# Editing a nanobody against a DUF4625 domain protein

The starting design was a 124-residue nanobody set against the strands and neighbouring loops of a DUF4625 domain-containing protein from Bacteroidota. Every structure and outcome here reflects how a structure prediction model saw the interface, and none was measured in a lab.

Target: MKKTSFLLLAIAAFLSITSCKSCKDDLYPLELQNFDVRWFDDDNSGTQTAGDALTFGVQINSTDPDSDSQYVTEWEFTYYVNNSFGGLLRGDDHIQTNSLYFDADVAIGNLALPGPGILQQGDVVEFRLWARDNHGTELEHTHRFVIEE

Starting nanobody: QVQLVESGGGLVQTGDSLRLSCAASGRTDSIKVMGWFRQAPGKERELVAAITRSGRGAYYADFAKGRFTISRDNAKNMLYLRMSSLKPEDTAVYYCAALLKGLITGFEDYYDYWGQGTQVTVSS

In silico complex, binder last:
Amino acid sequence: MKKTSFLLLAIAAFLSITSCKSCKDDLYPLELQNFDVRWFDDDNSGTQTAGDALTFGVQINSTDPDSDSQYVTEWEFTYYVNNSFGGLLRGDDHIQTNSLYFDADVAIGNLALPGPGILQQGDVVEFRLWARDNHGTELEHTHRFVIEE
Amino acid sequence: QVQLVESGGGLVQTGDSLRLSCAASGRTDSIKVMGWFRQAPGKERELVAAITRSGRGAYYADFAKGRFTISRDNAKNMLYLRMSSLKPEDTAVYYCAALLKGLITGFEDYYDYWGQGTQVTVSS
């Protein structure tokens, strides 16, 4: 069994070498400790409308007990309207932090696509968080809502 | 400080393809977003496409969707615009632009640095 398995493992290892370029070292993930979203109903409609605002509080931590070994190097907080990229709200690169906090205040009516981008009822708005550490490990999170009126 | 130099423009025929390049130099590690704008004679400068440093966010104007592809090579400090199915309406000076800071909405006023432009002329 072991010797037959060794031969098969050697063949499998050869084949895995040709496909293993996608193998990643993901020993310690990035943790989304907090993604707090608060809604301000500026027009007192009781619904999520273009006149409202959102406040984000976001905390990302490395999880490696050795804080010098894992750190965020790059991140982006973006928005999309109807799956079309609208813009970059926050972001940084060439950093080294094992604990990343940011906040953002977003007036919904200020979210526009270039051109005639006025938000309308039925538009889908997404806020997308992406972060990468020094080992290439990534964190993604999306907050989504639909403009109701 | 960032310098942007476009290349790859020229005279082509309707239906042809063309690839524009933009070489960035200087403090390129701080560039958050790069974009291509164009300005046809007698018209306002308009956004064609924009891309985040990670490449994960990419915007295309309606006229560019399906025909143009923006891409970025951060190791080489290059921005590209591959244009296919070109039309006479695409005739314009094409500008590379870079945004180093903060929030963007895709409007030209937010871009900090600009190239000199490269002429694209599409004949019928």
């Amino acid at each position: 069994m072991k010797k037959t398995s060794f031969l098969l493992l050697a063949i499998a290892a050869f084949l895995s070498i040709t496909s293993c370029k996608s193998c990643k070292d993901d020993l310690y993930p990035l943790e989304l400790q907090n993604f707090d979203v608060r809604w301000f109903d500026d027009d007192n409609s009781g619904t999520q409308t273009a006149g409202d605002a959102l406040t984000f509080g976001v905390q990302i931590n490395s999880t490696d007990p050795d804080s010098d070994s894992q750190y965020v190097t790059e991140w982006e907080f973006t928005y999309y309207v109807n799956n079309s990229f609208g813009g970059l709200l926050r972001g940084d690169d060439h950093i080294q932090t094992n604990s990343l906090y940011f906040d953002a205040d977003v007036a919904i009516g200020n979210l526009a696509l270039p051109g005639p981008g006025i938000l309308q009822q039925g538009d889908v708005v997404e806020f997308r968080l992406w972060a990468r550490d020094n080992h290439g490990t990534e964190l993604e999170h999306t907050h989504r809502f639909v403009i109701e009126e | 400080q960032v310098q942007l130099v476009e290349s790859g423009g020229g005279l082509v025929q309707t239906g042809d393809s063309l690839r524009l390049s933009c070489a960035a130099s200087g403090r390129t590690d701080s560039i958050k977003v790069m974009g291509w704008f164009r300005q046809a004679p007698g018209k306002e400068r308009e956004l064609v496409a924009a891309i985040t440093r990670s490449g994960r966010g990419a915007y295309y104007a309606d006229f560019a969707k399906g025909r143009f592809t923006i891409s970025r090579d951060n190791a080489k400090n290059m921005l590209y615009l591959r244009m296919s199915s070109l039309k006479p309406e695409d005739t314009a000076v094409y500008y590379c632009a870079a945004l180093l800071k903060g929030l963007i909405t895709g409007f030209e006023d937010y871009y900090d640095y600009w190239g000199q432009g490269t002429q694209v002329t599409v004949s019928s």

Numbering runs sequentially along each chain, without an antibody scheme. The binder's CDR1 met target L88 and D92 through H94. CDR2 reached target E76, Y80, F85, D93, P114, W130 and E140, while CDR3 rested on target G87 and L89. Each candidate was compared with the baseline, the best design so far.

## A to T at position 58

Binder A58, in CDR2, only grazed target F85. With threonine there, the binder was predicted to bind far less avidly than the baseline, the starting design. No reliable pose emerged, so crowding by the branched side chain remained a guess.

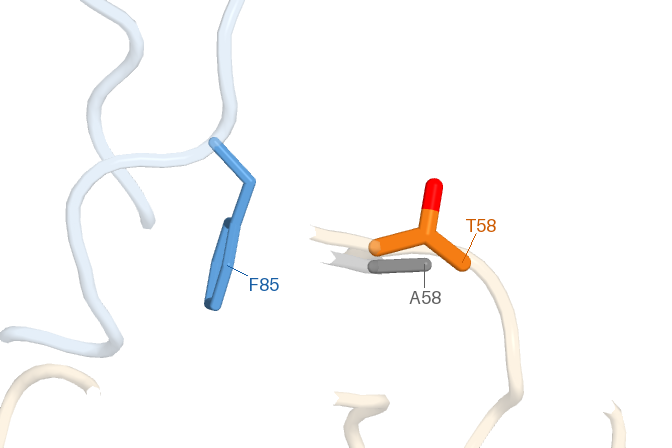
A to T at position 58 beside target F85, with the old side chain gray, the new one orange and target residues blue. Here and below, any dashes link polar atoms that lie close in one sampled model; only those that persist from model to model count as bonds in the text.

## K to R at position 32

Binder K32, in CDR1, lay against target L88 and formed salt bridges with D92 and D93. Given arginine, the model expected greatly diminished binding and could not place the binder confidently. Since the charge was preserved, lysine's slimmer tip may have mattered.

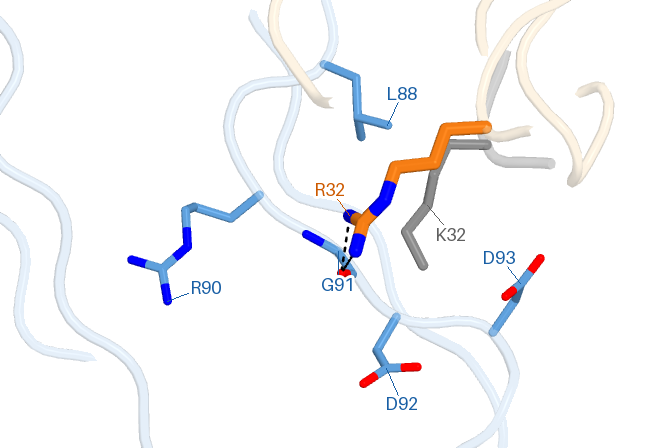
K to R at position 32, with target L88, R90, G91, D92 and D93.

## R to A at position 53

Binder R53, in CDR2, rested against target D93. Per the model, alanine probably lowered affinity sharply. The pose became uncertain, perhaps because a long, positive side chain suited this acidic patch.

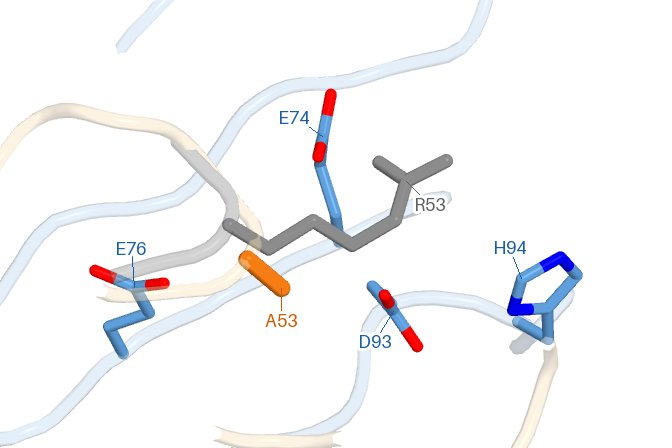
R to A at position 53, with target E74, E76, D93 and H94.

## L to G at position 103

Binder L103, in CDR3, leaned on target L89. After the edit, the binder was predicted to hold on much more tightly, and this candidate became the baseline. G103 formed a backbone-to-backbone hydrogen bond with target L88, and binder T105 gained one with target G86. Glycine's small size and flexibility probably let the loop settle along the target strand.

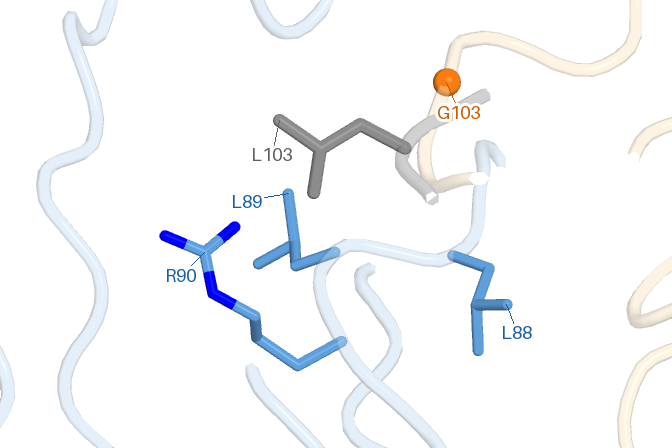
L to G at position 103, with target L88, L89 and R90.

## Y to L at position 59

Binder Y59, in CDR2, packed against target F85 and P114. The leucine candidate was expected to bind less avidly than the baseline. L59 reached only P114, and binder T52 stopped packing against target E76. Leucine apparently could not span the patch as the aromatic ring had.

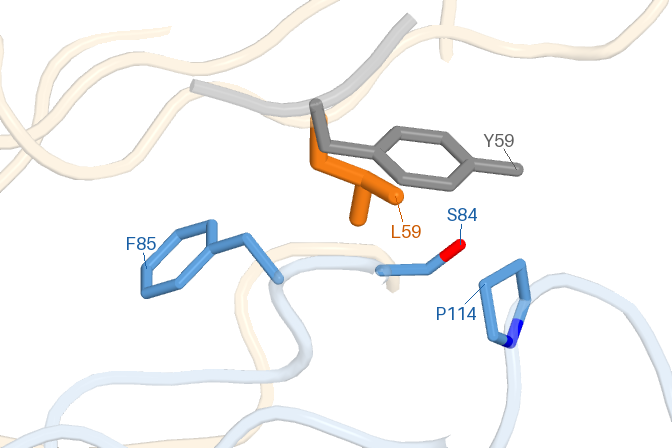
Y to L at position 59, with target S84, F85 and P114.

## T to V at position 105

Binder T105, in CDR3, touched target F85 and hydrogen-bonded to the G86 backbone through both its backbone and its side chain. Given valine, the model expected improved binding, and the edit was carried forward. V105 kept the backbone bond and packed against F85 and G86, though binder K32 lost touch with target G91. A methyl group likely suited this nonpolar spot better than a hydroxyl.

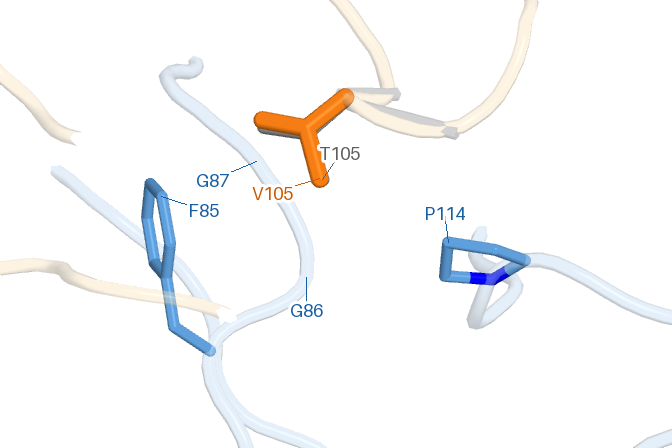
T to V at position 105, with target F85, G86, G87 and P114.

## K to R at position 101

Binder K101, in CDR3, had no lasting contact with the target. Per the model, arginine probably left affinity about the same, and the baseline stood. R101 merely brushed target L88, seemingly too little to matter.

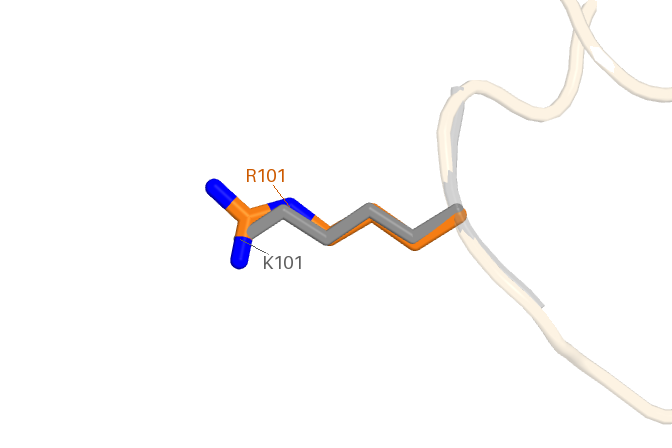
K to R at position 101, with no target residue near enough to draw.

## K to R at position 101 and D to E at position 109

Neither of these binder CDR3 residues touched the target consistently. After both edits, the predicted hold was about as tight as the baseline's, and neither was kept. R101 again skimmed target L88, while E109 stayed clear. Binder R56 gained packing against target E140, and binder I104 against target Y79, without evident benefit.

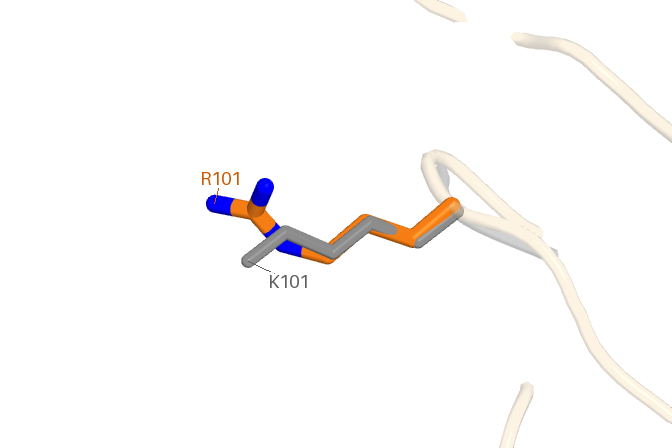
K to R at position 101 in the paired candidate, with no target residue near enough to draw.

## D to F at position 29

Binder D29, in CDR1, lightly touched target D93 and H94. With phenylalanine, the binder was expected to bind about as avidly as the baseline, which stayed in place. F29 packed against H94, but this contact, probably peripheral, brought no clear gain.

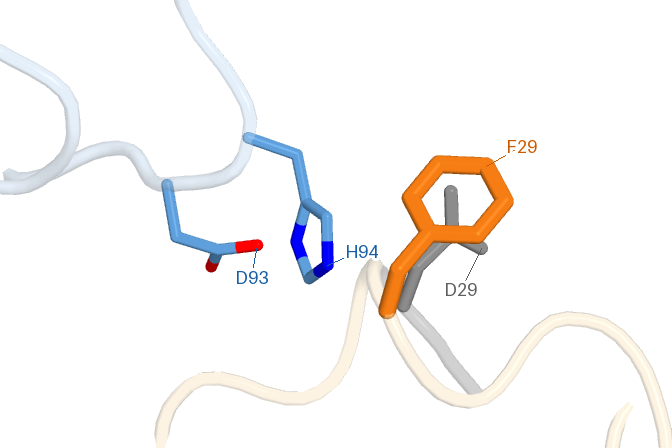
D to F at position 29, with target D93 and H94.

## T to V at position 52 and L to M at position 99

Binder T52, in CDR2, hydrogen-bonded to target E76 and packed against E76 and F85. Binder L99, in CDR3, made no persistent contact. Given both edits, the model expected improved binding, and the pair entered the baseline.

V52 gave up the hydrogen bond but extended its packing to target L88, while M99 remained off the interface. Binder K32 gained a salt bridge with target D92, and binder I104 met target Y79 and N110. Valine plausibly suited the hydrophobic F85 and L88, but neither edit was tested alone, so the credit could not be assigned.

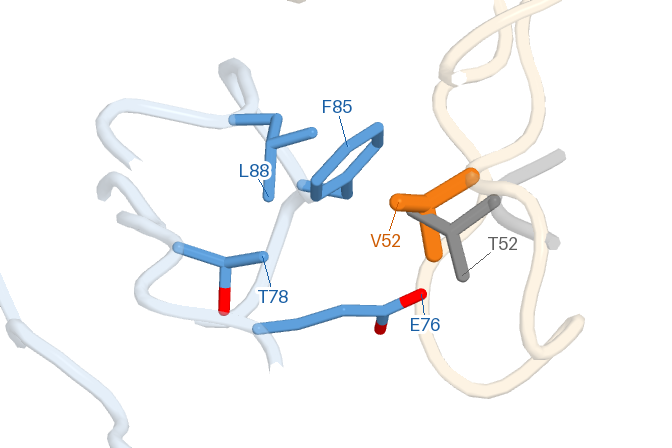
T to V at position 52, with target E76, T78, F85 and L88.

## Y to N at position 59

Binder Y59 now covered target F85, L113 and P114. Per the model, asparagine probably lowered affinity. N59 still touched F85 and P114 and hydrogen-bonded to the F85 backbone, and binder framework residue L47 picked up target P114. However, the L113 contact disappeared, as did that between binder I104 and target N110. As with leucine, a smaller side chain seemed a poor substitute for the broad ring.

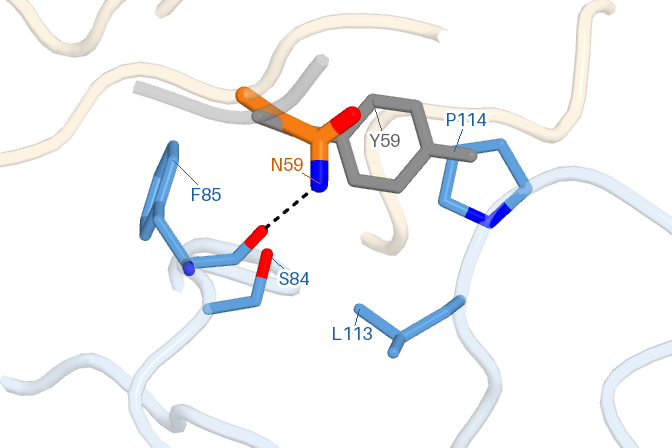
Y to N at position 59, with target S84, F85, L113 and P114.

## S to D at position 54 and R to L at position 56

In CDR2, binder S54 hydrogen-bonded to target E76 through backbone and side chain. Binder R56 made a backbone hydrogen bond to target Y80 and a salt bridge with E140. Both packed against target W130. After these edits, the predicted hold was far looser than the baseline's.

D54 made no stable contact, and L56 only grazed Y80. Binder R53 gained a salt bridge with target E76, but binder K32 lost target D92, and binder V52 lost target E76 and L88. Adding an acid and removing a base probably clashed with this acidic surface, though either edit could have dominated.

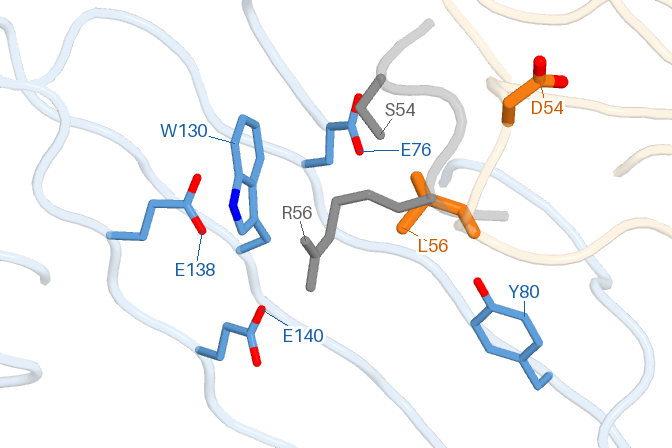
S to D at position 54 and R to L at position 56, with target E76, Y80, W130, E138 and E140.

## A to H at position 50

Binder A50, in CDR2, made only glancing contact with target F85. The histidine candidate was predicted to bind much less avidly than the baseline. H50 packed against F85, but binder V105 lost both that residue and its backbone bond to target G86, and binder V52 lost target L88. The ring probably wedged its neighbours away from the strand.

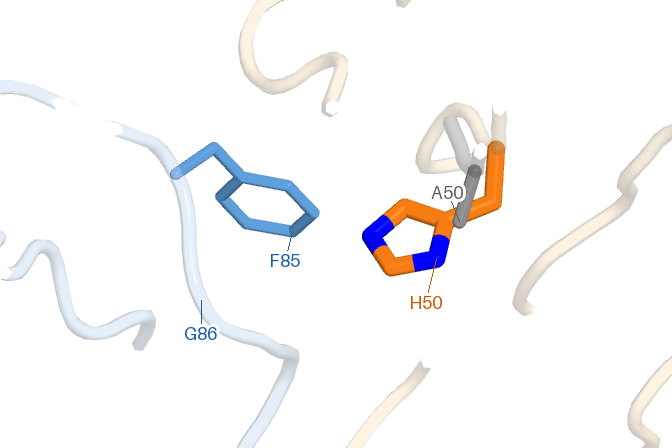
A to H at position 50, with target F85 and G86.

## R to D at position 56

Binder R56 engaged target Y80, W130 and E140. Given aspartate, the model expected severely diminished binding. D56 held no lasting contact, and the pose shifted. Binder V33 met target F85 and binder Y59 bonded to the target P114 backbone, but binder K32 lost target D92, and binder V52 lost target E76 and L88. Repulsion from the target's glutamates was a likely cause.

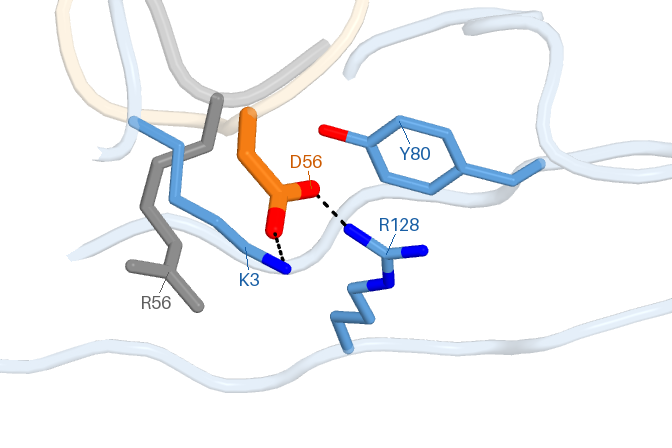
R to D at position 56, with the old binder laid onto the new pose and target K3, Y80 and R128 drawn.

## G to F at position 57

Binder G57, in CDR2, lay just within reach of target Y80 and F85. Per the model, phenylalanine probably reduced affinity. F57 packed against target T78, Y80, F85, R128 and W130, while binder R56 gained a salt bridge with target E138 and binder F107 met target A112. Yet R56 lost its backbone bond to Y80, binder K32 lost target D92, and binder V52 lost target L88. The added bulk seemingly displaced more valuable contacts.

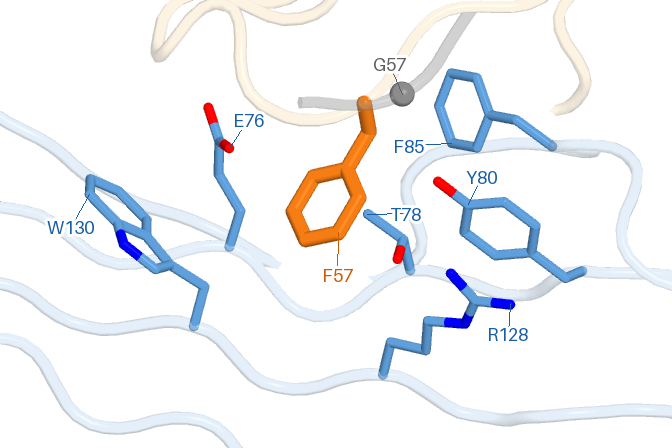
G to F at position 57, with target E76, T78, Y80, F85, R128 and W130.

## R to M at position 56

Binder R56 still bonded to target Y80, lay against W130 and paired with E140. After the edit, the binder was predicted to hold on more loosely than the baseline. M56 preserved the Y80 bond and W130 packing but not the salt bridge, and binder I104 lost target N110. Methionine apparently replaced arginine's long stem while missing the benefit of its charge.

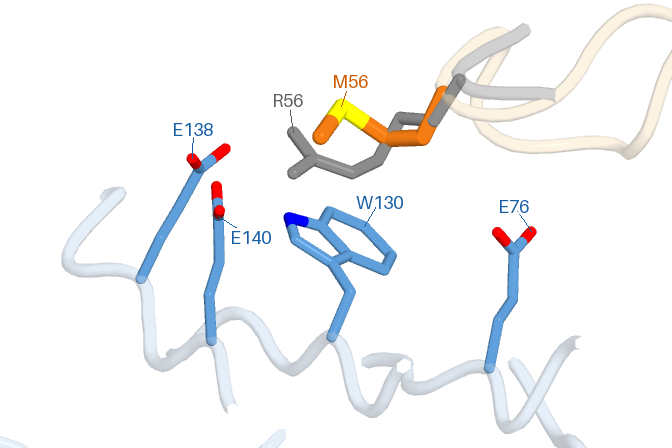
R to M at position 56, with target E76, W130, E138 and E140.

## The final design and what the target favored

The best design carried L to G at position 103, T to V at position 105, T to V at position 52 and L to M at position 99. It had a confidently modelled interface and far better predicted binding than the start.

Final nanobody: QVQLVESGGGLVQTGDSLRLSCAASGRTDSIKVMGWFRQAPGKERELVAAIVRSGRGAYYADFAKGRFTISRDNAKNMLYLRMSSLKPEDTAVYYCAAMLKGGIVGFEDYYDYWGQGTQVTVSS

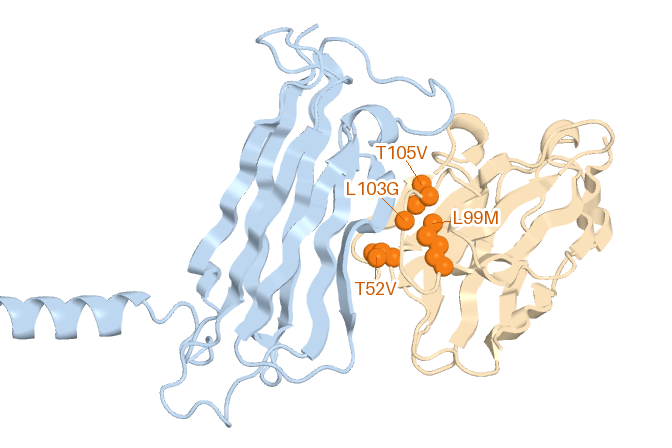
The whole final complex, with the target pale blue, the binder pale orange and side chains that differ from the start as orange spheres.

The predictions favored a CDR3 backbone bonded to target G86 and L88, with glycine at binder position 103 and valine at 105. Around target F85, they favored nonpolar packing and the broad ring of binder Y59. Binder V52 fitted there too, though it was only tested alongside M99.

The target's acidic residues called for binder K32 and R53 near D92 and D93, and binder R56 near E140, with binder S54 bonding to E76. The predictions argued against removing those positive charges, exchanging lysine for arginine at binder position 32, or adding bulk at binder positions 50, 57 and 58.